Client: The target is the isochorismatase-like domain-containing protein from unclassified Candidatus Hadarchaeia.

Target sequence: MVRIDGTSFGSITVDGKHYLHDVWILADGSIRRRNRNHEFTLNEFDFLLKGKPELVIVGTGQSGCVEVDKEASELAVKQGVKIIDEITPDALKQYNEEANAGRKVAGAFHVTC

Starting minibinder: SKELLMMKILERNIKIIEEIIANSEELRRLFKELIEKAEDEESPEVVAIFKKIFFKVLAIAQKKYGKKYVPAEDLWDAFYELFMEVKQ

Structure prediction before any mutation:
Amino acid sequence: MVRIDGTSFGSITVDGKHYLHDVWILADGSIRRRNRNHEFTLNEFDFLLKGKPELVIVGTGQSGCVEVDKEASELAVKQGVKIIDEITPDALKQYNEEANAGRKVAGAFHVTC
Amino acid sequence: SKELLMMKILERNIKIIEEIIANSEELRRLFKELIEKAEDEESPEVVAIFKKIFFKVLAIAQKKYGKKYVPAEDLWDAFYELFMEVKQ
């Protein structure tokens, strides 16, 4: 089970490992580098959906610079897969709560502004 | 294209960082220490040194060029790419 340990400007710690960049946490629990983008796009959502998550969490950065695209929100409704977007310090708490509850969660976490 | 512009800005920012580090004996020393320890990427010490260099470089860069020309997250991405290039 994946646990997000903390975040600060430019970094996020997942399962005790420090990342100095944005990350994806895939539904299977694997962690991959996310390239910085202030949009959470339909393409990004489609990518995360391949693991068949019950829920997708978007950490929008320390100051909330990331916006979820309209097209991604619309697909979420059609697919019945909720997108929860919050500033990354709050998003990590939500991720840990949902994962601890046994839900299959994917996430995209922006770690700068 | 947006991708080409983003790459050009990234490359420009890497050069700005390289110049600032090269012109400071302290930053050259810290950067050498960072690279020597880089194999332990999970180390709190590596993260602390990385951040120490970053914020010193950021202050110098923004004083010289302004916050709009070198926003903090653009400079963070450039410093991380420089770090990855040099450590391999």
């Amino acid at each position: 089970m994946v646990r997000i340990d903390g975040t600060s400007f430019g970094s996020i710690t997942v399962d005790g490992k420090h990342y100095l960049h944005d990350v994806w946490i895939l539904a299977d629990g694997s962690i991959r580098r996310r390239n910085r983008n202030h949009e959470f796009t339909l393409n990004e959502f489609d990518f995360l959906l391949k693991g068949k998550p019950e829920l997708v969490i978007v950490g929008t950065g320390q100051s909330g610079c990331v916006e979820v695209d309209k097209e991604a929100s619309e697909l979420a409704v059609k697919q019945g897969v909720k997108i929860i977007d919050e500033i990354t310090p709050d998003a990590l708490k939500q991720y840990n709560e949902e994962a601890n509850a046994g839900r299959k969660v994917a996430g995209a976490f922006h770690v700068t502004c | 294209s947006k991708e080409l512009l983003m790459m050009k800005i990234l490359e420009r920012n890497i050069k700005i960082i390289e110049e600032i580090i090269a012109n400071s004996e302290e930053l050259r020393r810290l950067f050498k220490e960072l690279i020597e320890k880089a194999e332990d990427e999970e180390s709190p010490e590596v993260v602390a040194i990385f951040k120490k260099i970053f914020f010193k470089v950021l202050a110098i860069a923004q004083k010289k060029y302004g916050k709009k020309y070198v926003p903090a997250e653009d400079l963070w991405d450039a410093f991380y790419e420089l770090f990855m290039e040099v450590k391999q």

Consultant: All structures and binding effects here are computed predictions, not measurements.

Client: Is predicted binding worse or better with E73N in the binder?

Consultant: Worse. E73, on helix 4, forms a salt bridge with target R36 and hydrogen bonds to H38, H110, T112 and the C113 backbone. The shorter, neutral asparagine loses the bridge and the H110 bond, which probably explains the decline. The starting design remains the incumbent, our best so far.

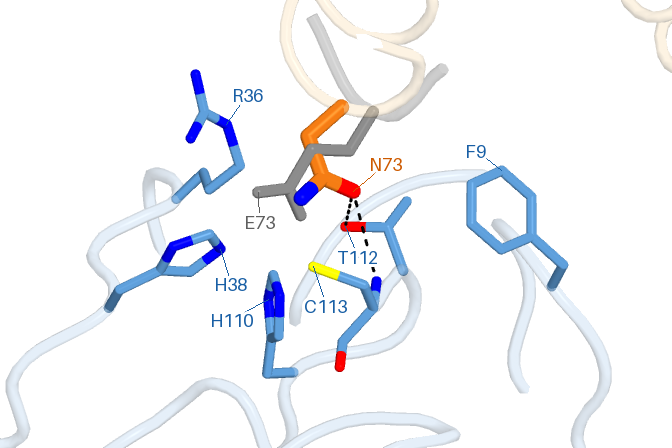
E73N, with the old side chain gray, the new one orange, and target residues including R36 and H110 blue. Throughout, dashed lines are the polar contacts of just the one model drawn; some don't hold up in repeat predictions, and the text doesn't count them.

Client: Up, down or flat: how does W76L affect modelled binding?

Consultant: Down. W76, also on helix 4, lies against target F9, G10, L20 and T112 and hydrogen bonds to the G10 and L20 backbones. Leucine only grazes this patch and has no side-chain donor. Binder F54 and A72 also lose contact with target F9.

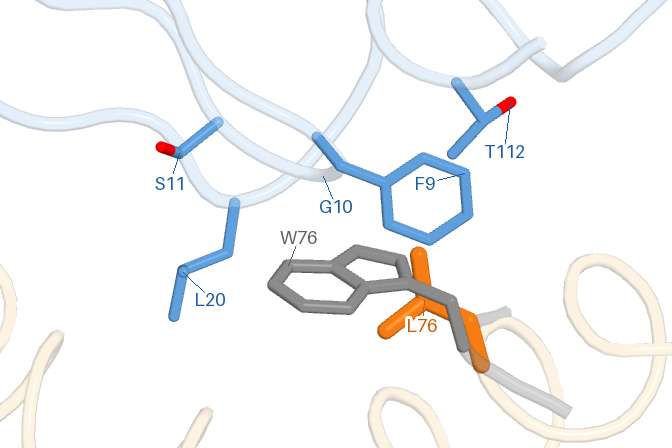
W76L beside target F9, G10, L20 and T112.

Client: In what direction, if any, would E73D move predicted binding?

Consultant: It stays about level. Aspartate loses the salt bridge to target R36 but keeps the hydrogen bonds to H38, H110, T112 and C113, which may be enough in this design. The incumbent keeps E73.

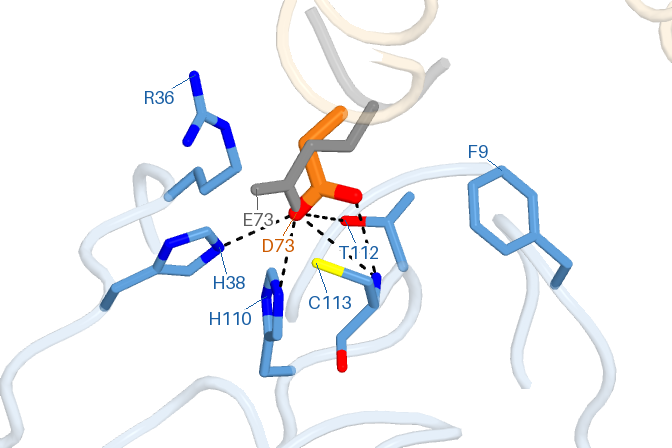
E73D among target R36, H38, H110, T112 and C113.

Client: Is binding expected to be worse or better with E73Q?

Consultant: Worse. Glutamine has glutamate's reach and still touches target R36, T112 and C113, but the salt bridge and hydrogen bonds disappear. Length without the carboxylate seems insufficient.

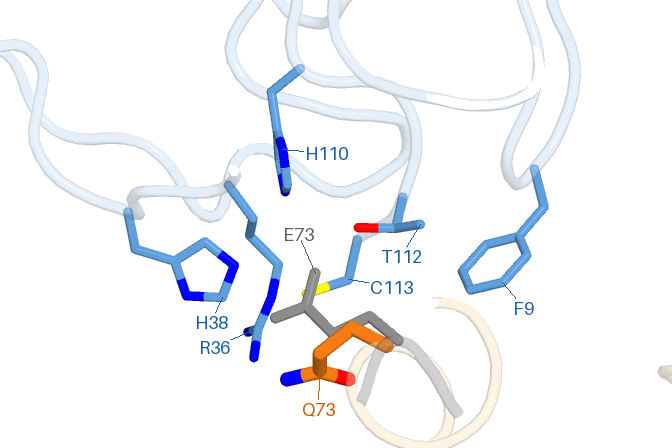
E73Q near target R36, H38, T112 and C113.

Client: Does E42Y send computed binding up, down or nowhere?

Consultant: Essentially nowhere. E42, in a binder loop, rests against target K17. Tyrosine keeps that contact, reaches target Y19 and gains a backbone-to-backbone hydrogen bond with H18. The added contacts bring no clear advantage, so E42 stays.

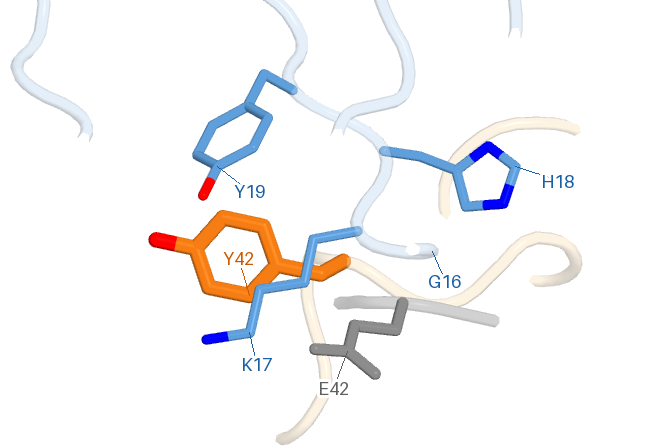
E42Y alongside target K17, H18 and Y19.

Client: Which way, if any, would K51I move predicted binding?

Consultant: Downward. From helix 3, K51 hydrogen bonds to the target's strand residues S8 and S11. Isoleucine, shorter and nonpolar, cannot serve those hydroxyls and finds no lasting contact. Binder E42 also loses touch with target K17.

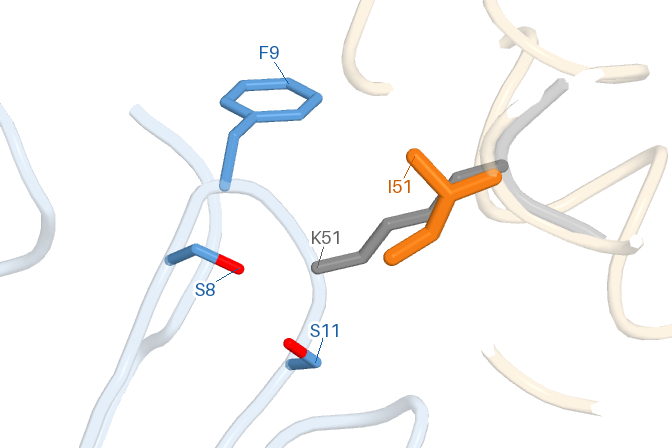
K51I facing target S8, F9 and S11.

Client: Is modelled binding worse or better with Y80G?

Consultant: Far worse. Y80, on helix 4, lies against target L20, H21 and R33. Glycine gives up all of that, and binder W76 loses its bond to the target's L20 backbone. Glycine may also loosen the helix.

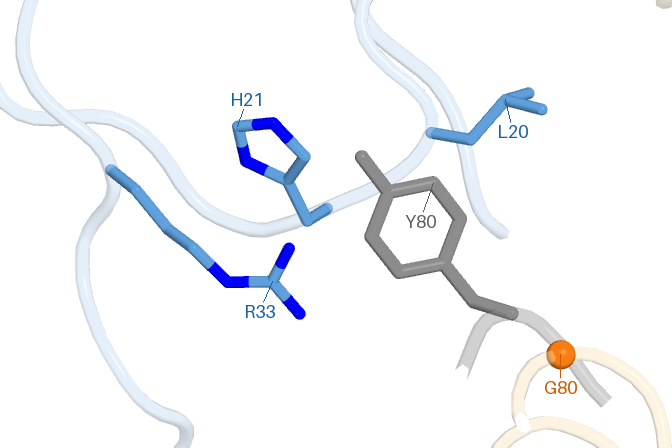
Y80G with target L20, H21 and R33.

Client: Up, down or flat: what is the binding prediction for E41K?

Consultant: Flat. Neither residue at this loop position holds a consistent contact with the target in this round, which may be why reversing the charge matters little. E41 stays.

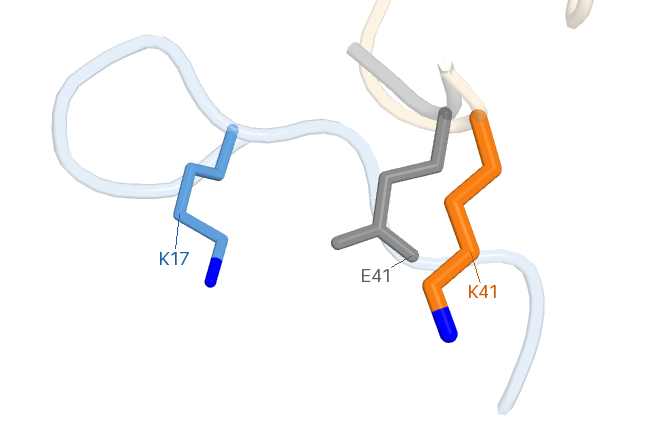
E41K near target K17.

Client: In what direction, if any, would F55Y move computed binding?

Consultant: Upward. This helix 3 residue only brushes target F9, before and after. Tyrosine adds a hydroxyl, but no new interaction appears, so the contacts do not explain the gain. The F55Y variant becomes the incumbent.

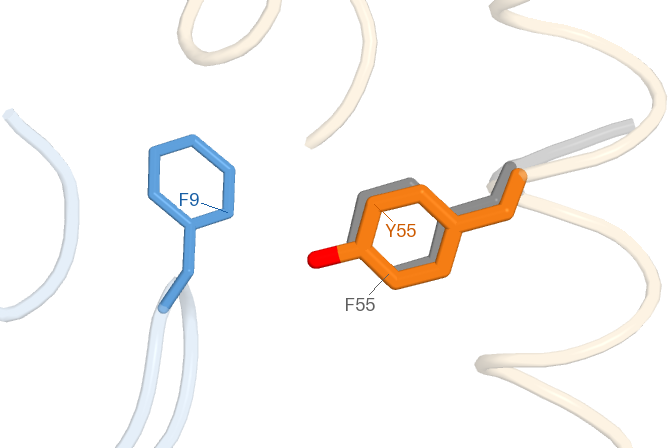
F55Y beside target F9.

Client: Against that incumbent, is predicted binding worse or better with W76M?

Consultant: Far worse. Methionine keeps contact with target F9 but loses G10, L20 and T112, including the backbone hydrogen bonds. Together with leucine, it suggests that hydrophobicity alone cannot replace tryptophan's broad ring and hydrogen bonding.

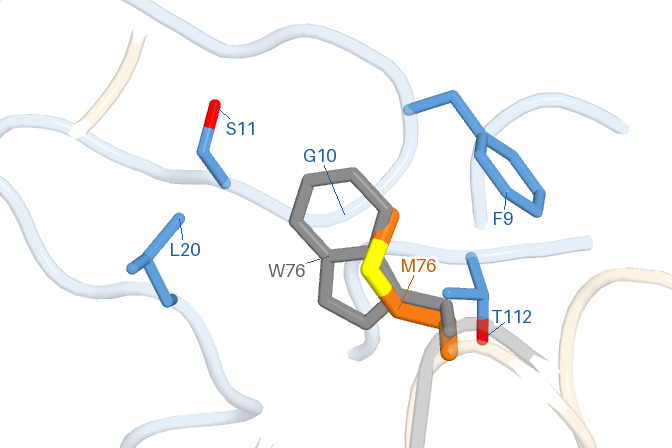
W76M among target F9, G10, L20 and T112.

Client: Up, down or flat for modelled binding with M84Q?

Consultant: Flat. Neither methionine nor the more polar glutamine engages the target from this spot on helix 4. The substitution is not kept.

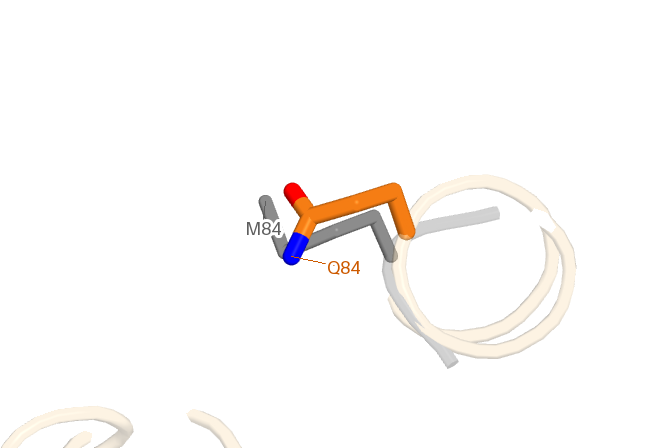
M84Q, with no target residue close enough to draw.

Client: Where, if anywhere, would P44S take predicted binding?

Consultant: Upward. P44, on helix 3, leans against target H18, whereas serine hydrogen bonds to it. Binder E41 also comes into contact with target K17. The new bond may help, as may release from proline's rigid backbone. The incumbent now carries F55Y and P44S.

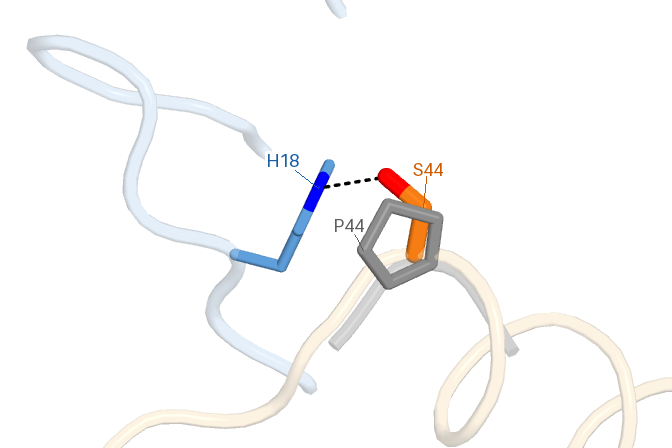
P44S next to target H18.

Client: Is computed binding worse or better with E39G?

Consultant: Neither; it is about unchanged. This loop position has no stable partner on the target with either residue, so its side chain seems dispensable. The incumbent keeps E39.

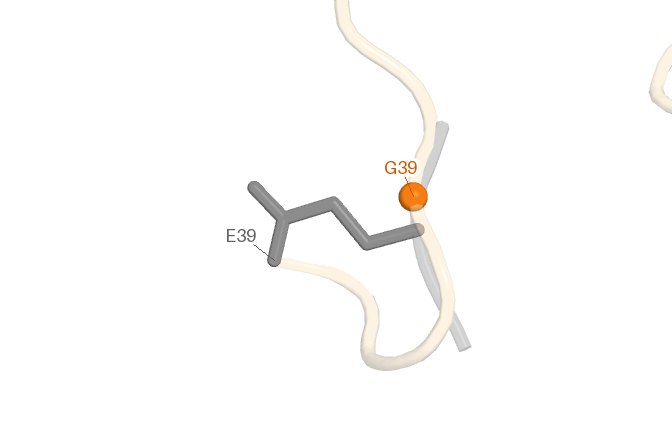
E39G, with no target residue within drawing range.

Client: Up, down or flat: how does S44A affect predicted binding?

Consultant: Flat. Alanine loses the hydrogen bond and only skims target H18. That argues against the bond as the main reason serine outperforms proline; removing proline may matter more. S44 stays.

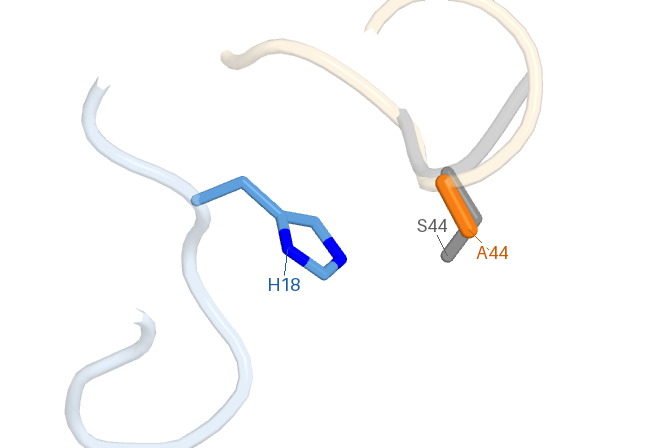
S44A next to target H18.

Client: In what direction would E73Q move modelled binding in the current incumbent?

Consultant: Downward again. Glutamine stays against target R36, T112 and C113 but loses the salt bridge and every hydrogen bond, including one that E73's backbone makes to target R36 here. The charge again appears important.

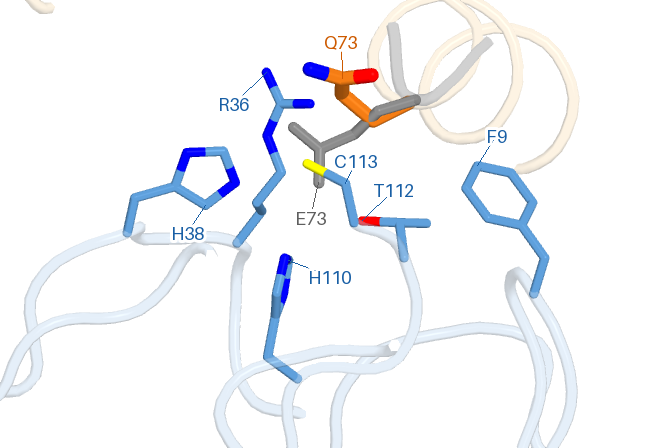
E73Q among target R36, H38, H110, T112 and C113.

Client: And is predicted binding worse or better with E73D here?

Consultant: Worse, although it is level in the starting design. Aspartate keeps the bonds to target H38, H110, T112 and C113, but loses both the salt bridge and the backbone hydrogen bond to R36. The starting design lacks that backbone bond, so shortening the acid may cost more now.

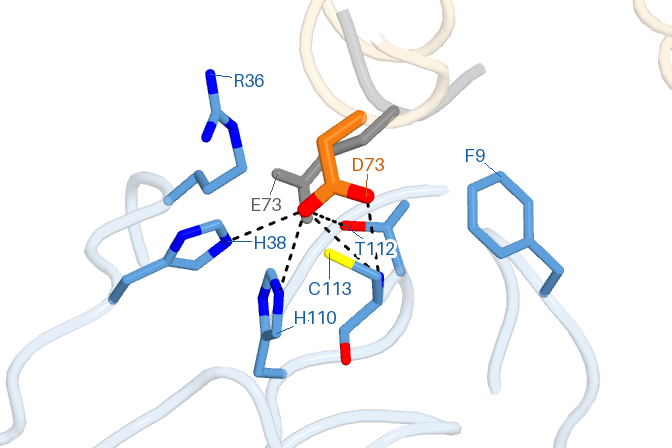
E73D with target R36, H38, H110, T112 and C113.

Client: Up, down or flat for computed binding with K51H?

Consultant: Down. Histidine hydrogen bonds to the backbone of target F9 but gives up S8 and S11. As with isoleucine, losing the serines is the likely cost, suggesting that lysine's reach and terminal amine suit them.

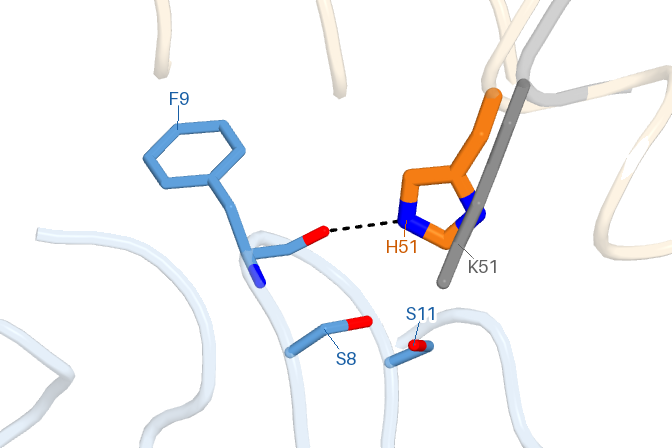
K51H facing target S8, F9 and S11.

Client: Which way, if any, would V57I shift predicted binding?

Consultant: It stays put. Isoleucine adds a little bulk on helix 3, but neither residue settles against the target. V57 remains.

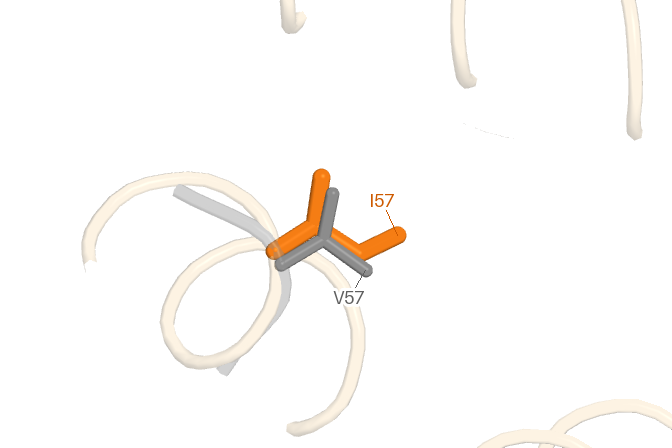
V57I, with no target residue near enough to show.

Client: Is binding expected to be worse or better with A72P?

Consultant: Neither. Both residues touch target F9 from helix 4. Proline often disrupts helices, but here it seems tolerated, without clear benefit. A72 stays.

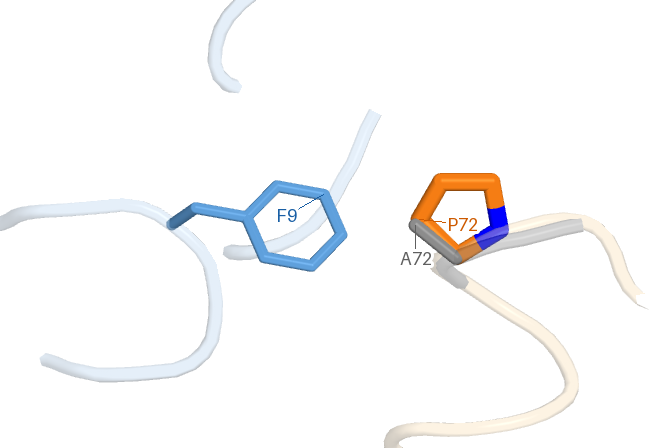
A72P beside target F9.

Client: Which design is best overall?

Consultant: The one carrying F55Y and P44S. It is predicted to bind far better than the start, and its interface is modelled with confidence.

Its sequence: SKELLMMKILERNIKIIEEIIANSEELRRLFKELIEKAEDEESSEVVAIFKKIFYKVLAIAQKKYGKKYVPAEDLWDAFYELFMEVKQ

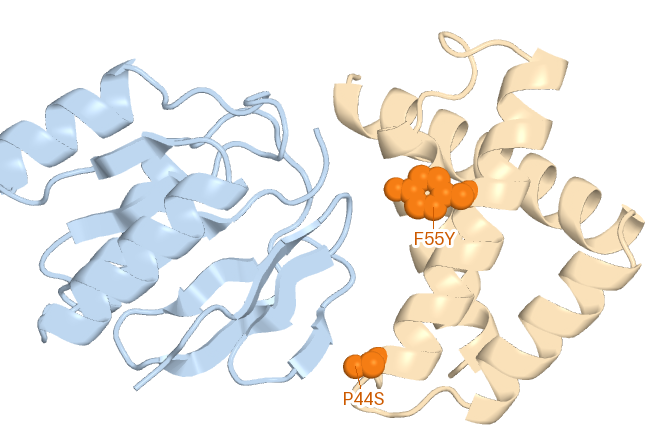
The final complex, with the target pale blue, the binder pale orange, and the F55Y and P44S side chains as orange spheres.

Client: What does this target want from a binder?

Consultant: The predictions favor an interface built around helix 4. At binder position 73 they favor glutamate, which bridges to target R36 while bonding to H38, H110, T112 and C113. They favor tryptophan at 76, spanning target F9, G10, L20 and T112, and a large side chain at 80, where tyrosine covers target L20, H21 and R33. On helix 3, they favor lysine at 51 for target S8 and S11, serine or alanine at 44, and tyrosine at 55, for reasons that remain unclear.

Other modelled contacts go untested by substitution. Binder V47, F50 and F54 supply nonpolar surface around target L20 and F9, binder D74 and D77 pair with target R36, and binder E81 pairs with target R33.

The predictions disfavor neutral amides at binder position 73, and aspartate there is level at best. They also disfavor leucine or methionine at 76, glycine at 80, isoleucine or histidine at 51, and proline at 44. The substitutions tried at 39, 41, 42, 57, 72 and 84 make little predicted difference.